# Side-chain swaps in an antibody Fv against the auxin response factor 22 PB1 domain

The target is the PB1 domain of auxin response factor 22 from Arabidopsis thaliana.

Target sequence: RTCTKVQMQGVTIERAVDLSVLNGYDQLILELEELFDLKGQLQTRNQWEIAFTDSDDDKMLVGDDPWPEFCNMVKKILIFKR

Starting Fv, with VH and VL each numbered sequentially: VH: EVQLVQSGAEVKKPGESLKISCKGSGYTLTIGGIGWVRQMPGKGLEWMGIIYLANSNTRYSPSFQGQVTISADKSITTAYLQWSSLKASDTAMYYCARFNHLIHKGYWGQGTLVTVSS VL: DIVMTQTPLSSPVTLGQPASISCRSSQSLDLGSGNIALSWLQQRPGQPPRLLIYDASNRASGVPDRFSGSGAGTDFTLKISRVEAEDVGVYYCMQLLQYPYTFGGGTKVEIK

Here is the predicted structure of the unmutated complex.
Amino acid sequence: RTCTKVQMQGVTIERAVDLSVLNGYDQLILELEELFDLKGQLQTRNQWEIAFTDSDDDKMLVGDDPWPEFCNMVKKILIFKR
Amino acid sequence: EVQLVQSGAEVKKPGESLKISCKGSGYTLTIGGIGWVRQMPGKGLEWMGIIYLANSNTRYSPSFQGQVTISADKSITTAYLQWSSLKASDTAMYYCARFNHLIHKGYWGQGTLVTVSS
Amino acid sequence: DIVMTQTPLSSPVTLGQPASISCRSSQSLDLGSGNIALSWLQQRPGQPPRLLIYDASNRASGVPDRFSGSGAGTDFTLKISRVEAEDVGVYYCMQLLQYPYTFGGGTKVEIK
């Protein structure tokens, strides 16, 4: 099973999300909010940034790519404060 | 606010080289992607490719692979579109653009008109 | 590459009357659960394009409600319920499902 690791700033324990059952960025946001009990805070984007690392550990911005391309590139998702 | 500001219009002759620029400002541009779009006179829009500022990796539309070079200088948050030898058929408006699917936004530069004529 | 076919090429419209623009893709743009990788863009004369509609039917921020989008799969429609002078320009559908992004050929809306 291919789960994607998710690390949030200030949280020591990594979580995981299964991107294969999601259909887009809107669903990803809802899943991430549930994983970290953020309840709407990621949807507003006022407090948090969402990035990812690719296979070469380069940090990239979530959302700049079509969903299928993002799913093929992502190694780890990072959530950090603005 | 995210802004994309492009270099000015160019008038060139066939065979000359050219490098045009797109400078970004605002949130997240140092790790995001900047794309290029061509619009030939009186014609529609054509996506040319994207560069990721974090690592300078590029992805070209097959129609433009080998025809242009997309590059970046992330220290000044700037993407470039470059030709080694211009043709008259390169006459067009060139936009830099950024499409973010997470926030449902498209950011566009003001355009750079490139005219190539004898 | 996904081919986007847009009709009509030109839509001259009397001020205050509706306009309807069709777009067809060579393959489904559905991602599932209402996620549809189809956007509509407006390009006013002398300006860069701007986003009007995302996910086939959702209006972008600041877009008047006289603009509406519909469709799924491979067939999509943009409607302007009452054309205003500021709506003159060229409208493009755009698929965002995969690289390379591709556009319809454009529909010029003009006041007759």
């Amino acid at each position: 099973r291919t789960c994607t690791k998710v690390q949030m700033q200030g949280v020591t324990i990594e979580r995981a999300v299964d991107l294969s059952v999601l259909n887009g960025y809107d669903q990803l946001i809802l899943e991430l909010e549930e994983l970290f009990d953020l309840k709407g805070q990621l949807q507003t984007r006022n407090q948090w940034e969402i990035a990812f690392t690719d296979s070469d550990d380069d940090k990239m911005l979530v959302g700049d790519d079509p969903w299928p391309e993002f799913c093929n590139m992502v190694k780890k998702i990072l959530i950090f404060k603005r | 606010e995210v802004q994309l500001v492009q270099s000015g219009a160019e008038v060139k002759k066939p065979g000359e080289s050219l490098k045009i620029s797109c400078k970004g400002s605002g949130y997240t541009l140092t790790i995001g992607g900047i794309g290029w779009v061509r619009q030939m006179p009186g014609k529609g829009l054509e996506w040319m490719g994207i560069i990721y500022l974090a690592n300078s990796n590029t992805r070209y539309s097959p129609s433009f692979q080998g025809q242009v070079t997309i590059s970046a200088d992330k220290s000044i948050t700037t993407a470039y579109l470059q030709w080694s030898s211009l043709k008259a058929s390169d006459t067009a408006m060139y936009y830099c653009a950024r499409f973010n699917h997470l926030i449902h936004k498209g950011y566009w530069g003001q355009g750079t008109l490139v005219t190539v004529s004898s | 590459d996904i081919v986007m076919t847009q009709t009509p090429l030109s839509s001259p419209v009397t001020l205050g009357q509706p306009a309807s623009i069709s777009c067809r893709s060579s393959q489904s743009l559905d991602l599932g659960s209402g996620n549809i990788a189809l956007s509509w863009l407006q390009q006013r004369p002398g300006q860069p394009p701007r986003l009007l509609i995302y996910d086939a039917s959702n209006r972008a921020s600041g877009v008047p409600d006289r603009f509406s989008g519909s469709g799924a799969g491979t067939d999509f429609t943009l409607k302007i319920s009452r054309v205003e002078a500021e709506d003159v320009g060229v409208y493009y559908c755009m698929q965002l499902l995969q690289y390379p992004y591709t556009f319809g050929g454009g529909t010029k809306v003009e006041i007759k």

Every structure and every change in binding is computed, not measured.

## Candidate 1

VH I31L/VH A54S/VL G32S replaces an isoleucine lying against target Lys59, Met60 and Leu61, an alanine grazing Lys59 and a glycine grazing Asn23. Relative to the starting design, the swaps make a poorer predicted binder and are dropped.

VH Leu31 additionally reaches target Phe80 and both serines form hydrogen bonds, but VL Ser33 loses its bonds to target Asn23 and Gln27, and VH Thr28 leaves target Leu61. These losses may outweigh the gains.

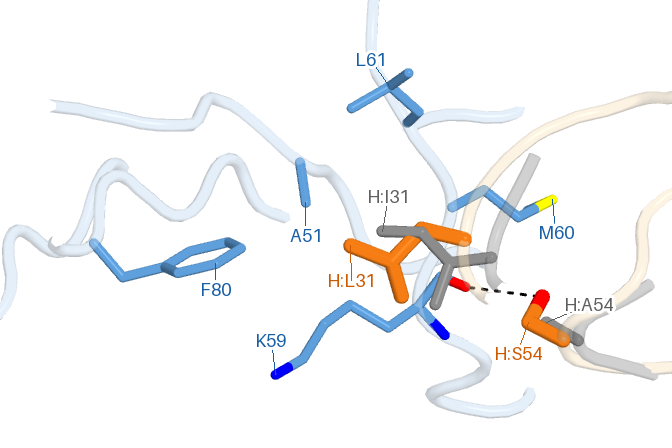
VH I31L/A54S near target Lys59, Met60, Leu61 and Phe80, with old side chains gray, new ones orange and target residues blue. The close-ups each come from a single predicted structure, whose polar contacts are dashed; the text follows the consensus of the predictions, so the two can differ.

## Candidate 2

VH G33K/VL G32N replaces two glycines: the first hydrogen-bonds through its backbone to target Asp64, and the second brushes Asn23. The Fv is predicted to hold the target more loosely, so neither swap is kept.

VH Lys33 gains a salt bridge to target Asp65. However, VL Ser33 again loses both hydrogen bonds and VL Leu31 leaves target Trp67, suggesting that this loop prefers glycine at VL position 32.

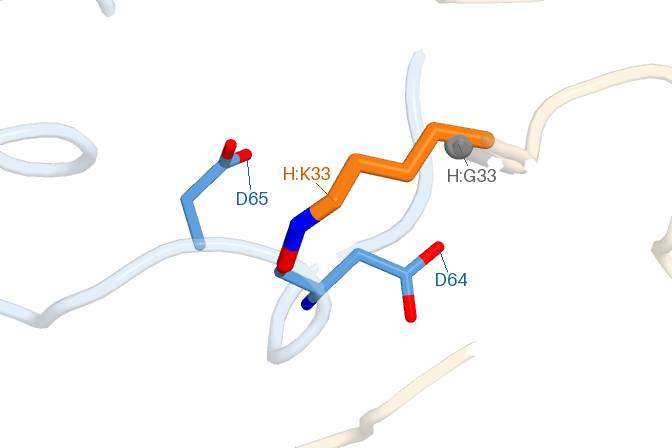
VH G33K beside target Asp64 and Asp65.

## Candidate 3

VH I31L/A54V changes the isoleucine on target Lys59 to Leu61 and the alanine beside Lys59. The modelled complex is about as stable as before, and the starting design stays.

VH Val54 settles against target Met60, while VH Leu31 loses its packing and its backbone bond to target Leu61. Gain and loss may cancel.

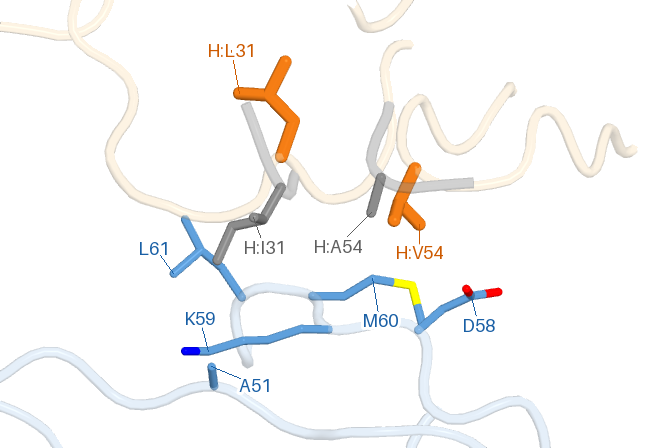
VH I31L/A54V near target Asp58, Lys59, Met60 and Leu61.

## Candidate 4

VL Y99D removes a tyrosine that hydrogen-bonds to target Asp65 and rests on Pro66 and Glu69. Predicted binding drops sharply, and the swap is discarded.

No reliable bound structure emerges. Losing the ring probably costs packing, and the acidic surroundings may repel aspartate.

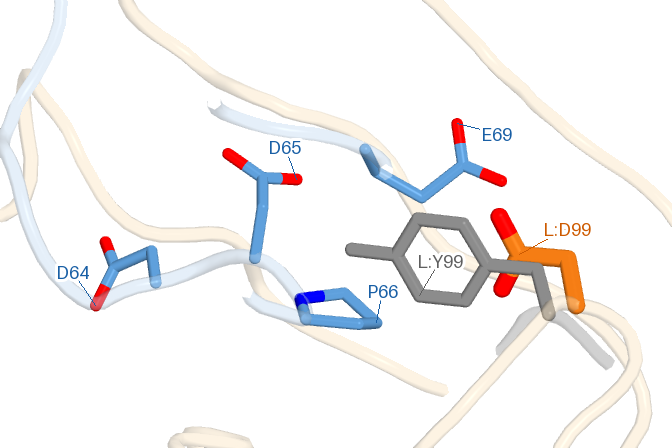
VL Y99D overlaid on the earlier pose, with target Asp65, Pro66 and Glu69.

## Candidate 5

VH L102Y/VL Y99H changes a leucine touching target Tyr25, Ile29 and Arg45, plus the tyrosine bonded to Asp65. The pair is predicted to weaken binding and is not kept.

VH Tyr102 adds contact with target Ile50. VL His99 stays on target Pro66 but lacks the Asp65 bond, and VH Asn55 loses its bond to target Asp58. The missing bonds may explain the decline, though neither swap is tested alone.

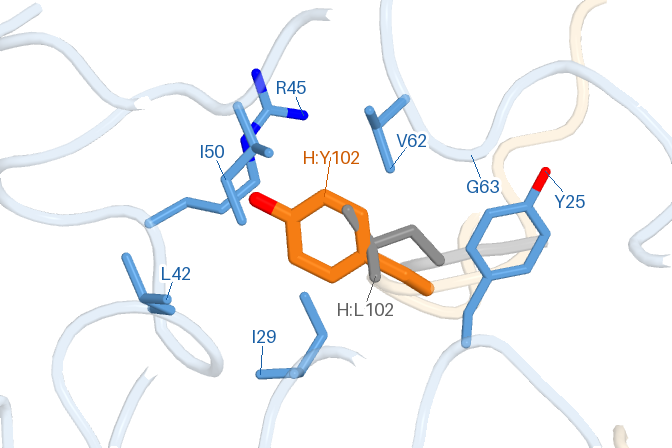
VH L102Y among target Tyr25, Ile29, Arg45 and Ile50.

## Candidate 6

VL Y99Q substitutes a neutral amide for the ring on target Pro66 and Glu69. This makes a far poorer predicted binder than the best design so far, which stands.

The Fv cannot be placed with confidence. Since glutamine is uncharged, repulsion alone is unlikely to explain this position's sensitivity.

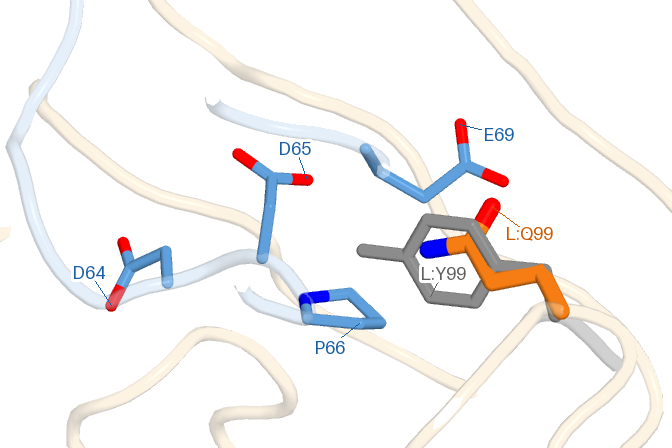
VL Y99Q overlaid on the earlier pose, with target Asp65, Pro66 and Glu69.

## Candidate 7

VH I31L/F99L alters the isoleucine on target Lys59 to Leu61 and a phenylalanine skimming Gly63 and Asp64. The Fv is expected to hold the target much more loosely, and both swaps are dropped.

Its placement is uncertain. VH I31L appears in milder outcomes above, so suspicion falls on losing VH Phe99, which may support its own loop.

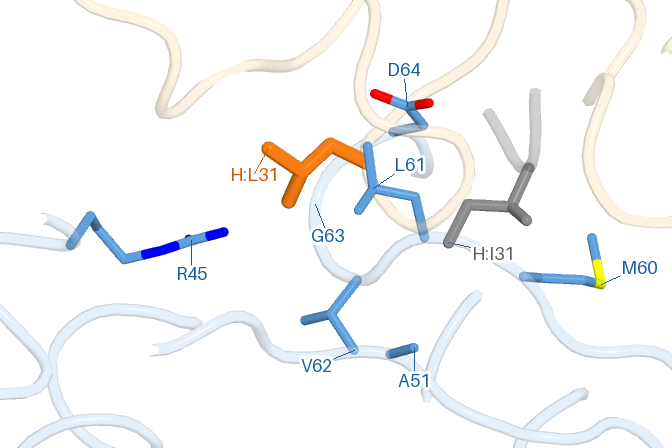
VH I31L overlaid on the earlier pose, near target Met60, Leu61 and Val62.

## Candidate 8

VL Y99K puts a positive charge in place of the tyrosine contacting target Asp65, Pro66 and Glu69. The swap strongly destabilizes the modelled complex and is rejected.

Again, no dependable pose results. Acidic, neutral and basic replacements all fare badly, suggesting that the site needs tyrosine's ring and hydroxyl more than a complementary charge.

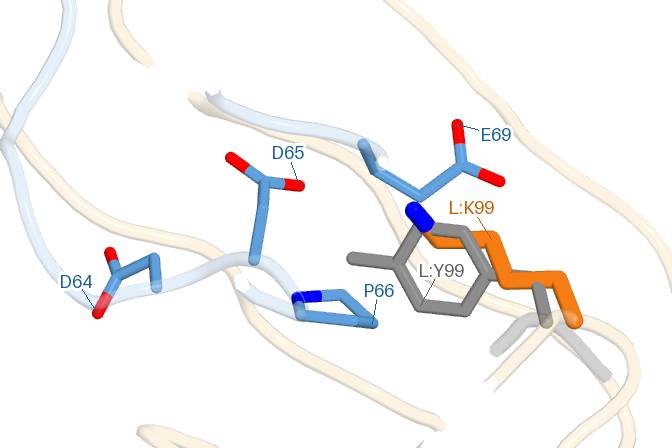
VL Y99K overlaid on the earlier pose, with target Asp65, Pro66 and Glu69.

## Candidate 9

VH G33A adds a methyl group to the glycine whose backbone bonds to target Asp64. Predicted binding rises, making this the best design so far.

VH Ala33 keeps that bond and also presses against target Asp64. VH Tyr52 gains packing on target Met73, and VH Arg59 on target Glu69. A methyl probably fills a small gap without disturbing the backbone.

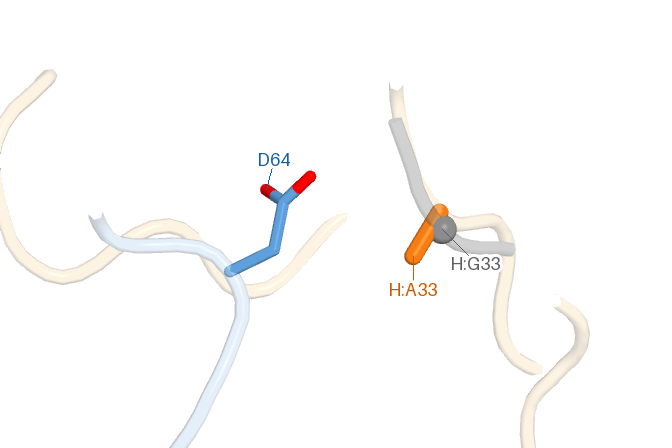
VH G33A beside target Asp64.

## Candidate 10

VH R59M removes an arginine that lies against target Glu69 and forms a salt bridge with it. The swap is predicted to weaken binding greatly and is discarded.

The new contacts cannot be assigned reliably. Methionine is long but uncharged, so the lost salt bridge is the likely cause.

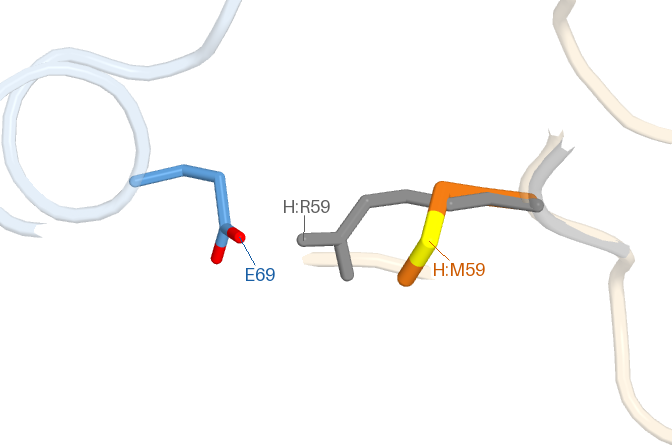
VH R59M overlaid on the earlier pose, beside target Glu69.

## Candidate 11

VH L102E/VL N35R/VL L97R introduces three charges. VH Leu102 contacts target Tyr25, Ile29, Val62 and Gly63; VL Asn35 grazes target Asn23, Gly24 and Asp26; VL Leu97 brushes target Pro66 and Pro68. The result is a poorer predicted binder, so candidate 9 stays.

Salt bridges join VH Glu102 to target Arg45 and VL Arg35 to target Asp26. They apparently fail to compensate as VL Leu31 leaves target Trp67 and Pro68, and VL Ser33 loses its bond to target Asn23.

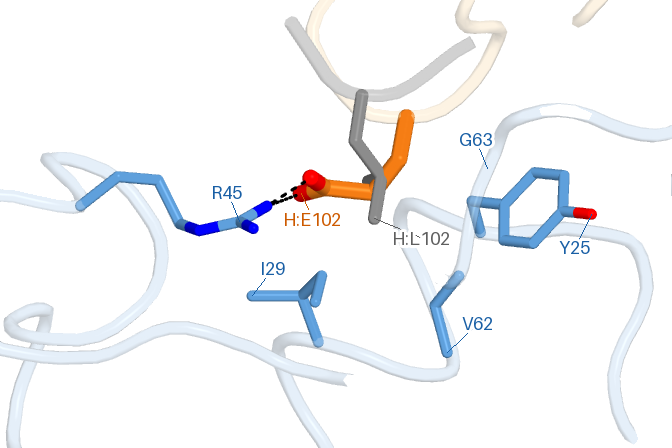
VH L102E among target Tyr25, Ile29, Arg45 and Val62.

## Candidate 12

VH G32I/A54S/I103Y changes a glycine grazing target Leu61 and Asp64, an alanine grazing Lys59 and Met60, and an isoleucine without lasting target contact. The Fv is predicted to hold the target more tightly, and all three swaps carry forward.

VH Tyr103 bonds to the backbone of target Leu42 and leans on Arg45, VH Ser54 bonds to the backbone of target Lys59, and VH Ile32 remains peripheral. The new bonds plausibly help, but no single swap can be credited.

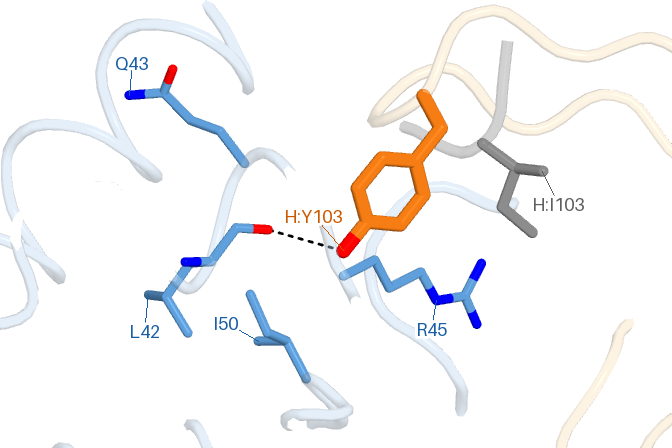
VH I103Y near target Leu42, Gln43, Arg45 and Ile50.

## Candidate 13

VL S33M replaces the serine hydrogen-bonded to target Asn23. It greatly destabilizes the modelled complex and is dropped.

VL Met33 finds no stable partner, and VH Ile31 loses its backbone bond to target Leu61. Removing this small polar anchor may shift the whole Fv.

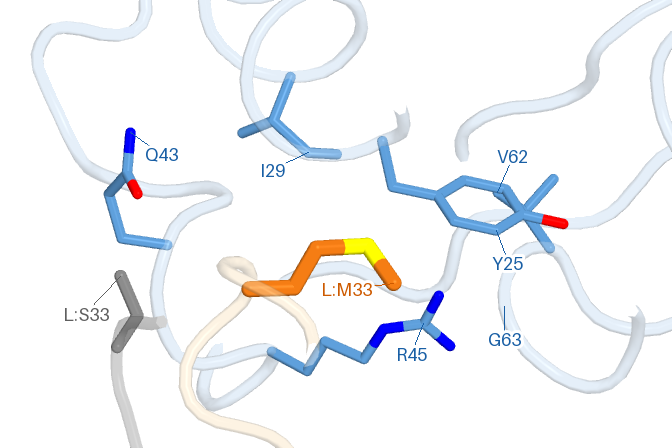
VL S33M with the old binder overlaid on the new pose, showing target Tyr25, Ile29, Gln43 and Arg45.

## Candidate 14

VH R59M/L102V removes the arginine paired with target Glu69 and shortens the leucine on Tyr25 and Ile29. Computed binding drops steeply, leaving candidate 12 in place.

No trustworthy pose is found. VH R59M alone behaves similarly and could account for this, so the valine's effect is unknown.

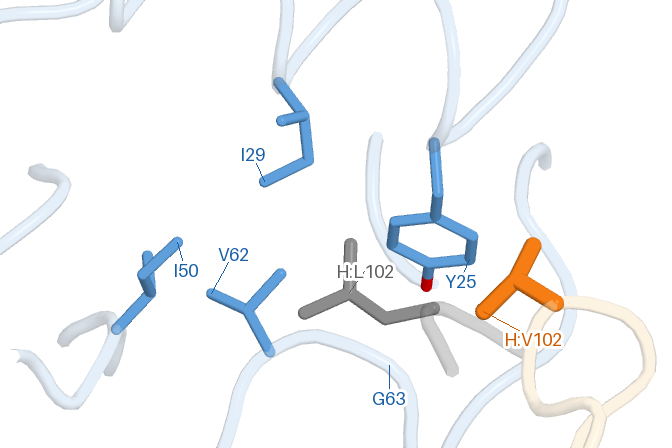
VH L102V overlaid on the earlier pose, near target Tyr25, Ile29 and Val62.

## Candidate 15

VH T58A/N100D changes a threonine with no persistent target contact and an asparagine that touches target Gly63 and bonds to Asp64. The pair is predicted to strengthen binding and is carried forward.

VH Asp100 trades those contacts for a salt bridge with target Arg45, and VH Tyr103 gains packing on target Thr44. VH Ala58 stays uninvolved, so the salt bridge is the likelier contributor, although it is not tested separately.

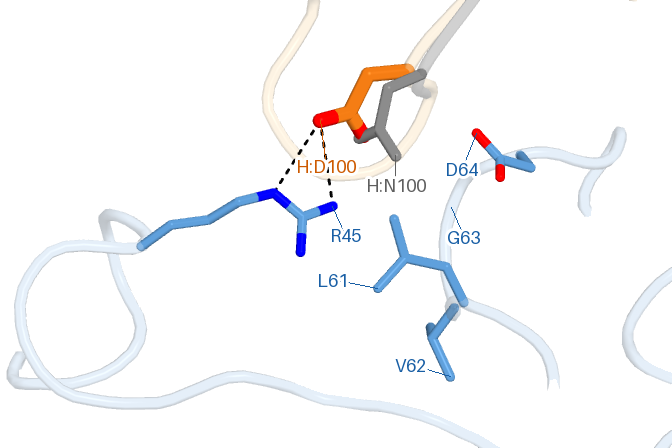
VH N100D near target Arg45, Gly63 and Asp64.

## Candidate 16

VH Y103I/VL Q98Y replaces a tyrosine lying along target Leu42 to Arg45 and a glutamine grazing Pro66. The Fv is predicted to be roughly equivalent to the best design so far, which is retained.

VH Ile103 still touches target Thr44 and Arg45 but lacks the bonds to the Leu42 and Thr44 backbone, while VL Tyr98 gains packing on target Pro68. These changes, with several shifts elsewhere, may offset one another.

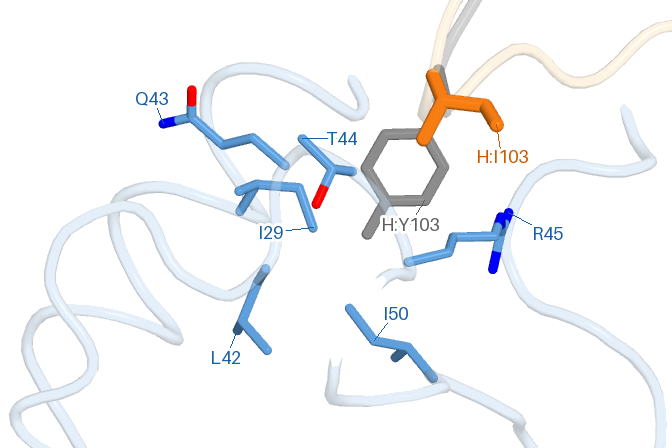
VH Y103I near target Leu42, Gln43, Thr44 and Arg45.

## Final design and what the target favors

Candidate 15 is the best overall and is predicted to bind far better than the starting design. It carries VH G32I/G33A/A54S/T58A/N100D/I103Y, with VL unchanged.

Final sequence: VH: EVQLVQSGAEVKKPGESLKISCKGSGYTLTIIAIGWVRQMPGKGLEWMGIIYLSNSNARYSPSFQGQVTISADKSITTAYLQWSSLKASDTAMYYCARFDHLYHKGYWGQGTLVTVSS VL: DIVMTQTPLSSPVTLGQPASISCRSSQSLDLGSGNIALSWLQQRPGQPPRLLIYDASNRASGVPDRFSGSGAGTDFTLKISRVEAEDVGVYYCMQLLQYPYTFGGGTKVEIK

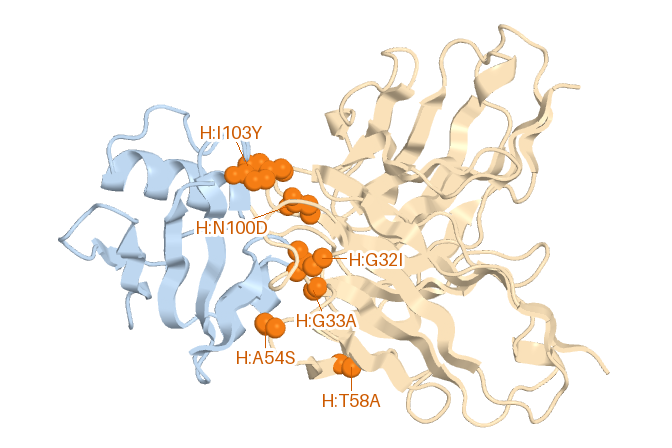
The final complex, with the target pale blue, the binder pale orange and side chains that differ from the start as orange spheres.

The predictions most clearly favor keeping three anchors: aromatic VL Tyr99 on target Asp65, Pro66 and Glu69; positive VH Arg59 against target Glu69; and small, polar VL Ser33 at target Asn23. Around them, hydrophobic packing comes from VH Ile31 on target Met60 and Leu61, VH Leu102 on target Tyr25 and Ile29, and VL Leu31 on target Trp67 and Pro68.

They also favor additions that leave these anchors intact. A small methyl at VH position 33, against target Asp64, is the only gain shown by a single swap. Combined swaps support an acid at VH position 100 facing target Arg45, and hydroxyl-bearing side chains at VH positions 54 and 103 that reach the target backbone.

The predictions disfavor replacing the anchors and, less certainly, changing VH Phe99 or enlarging VL Gly32. New salt bridges or hydrogen bonds bring no predicted benefit in candidates that also disturb the contacts of VL Leu31 or VL Ser33.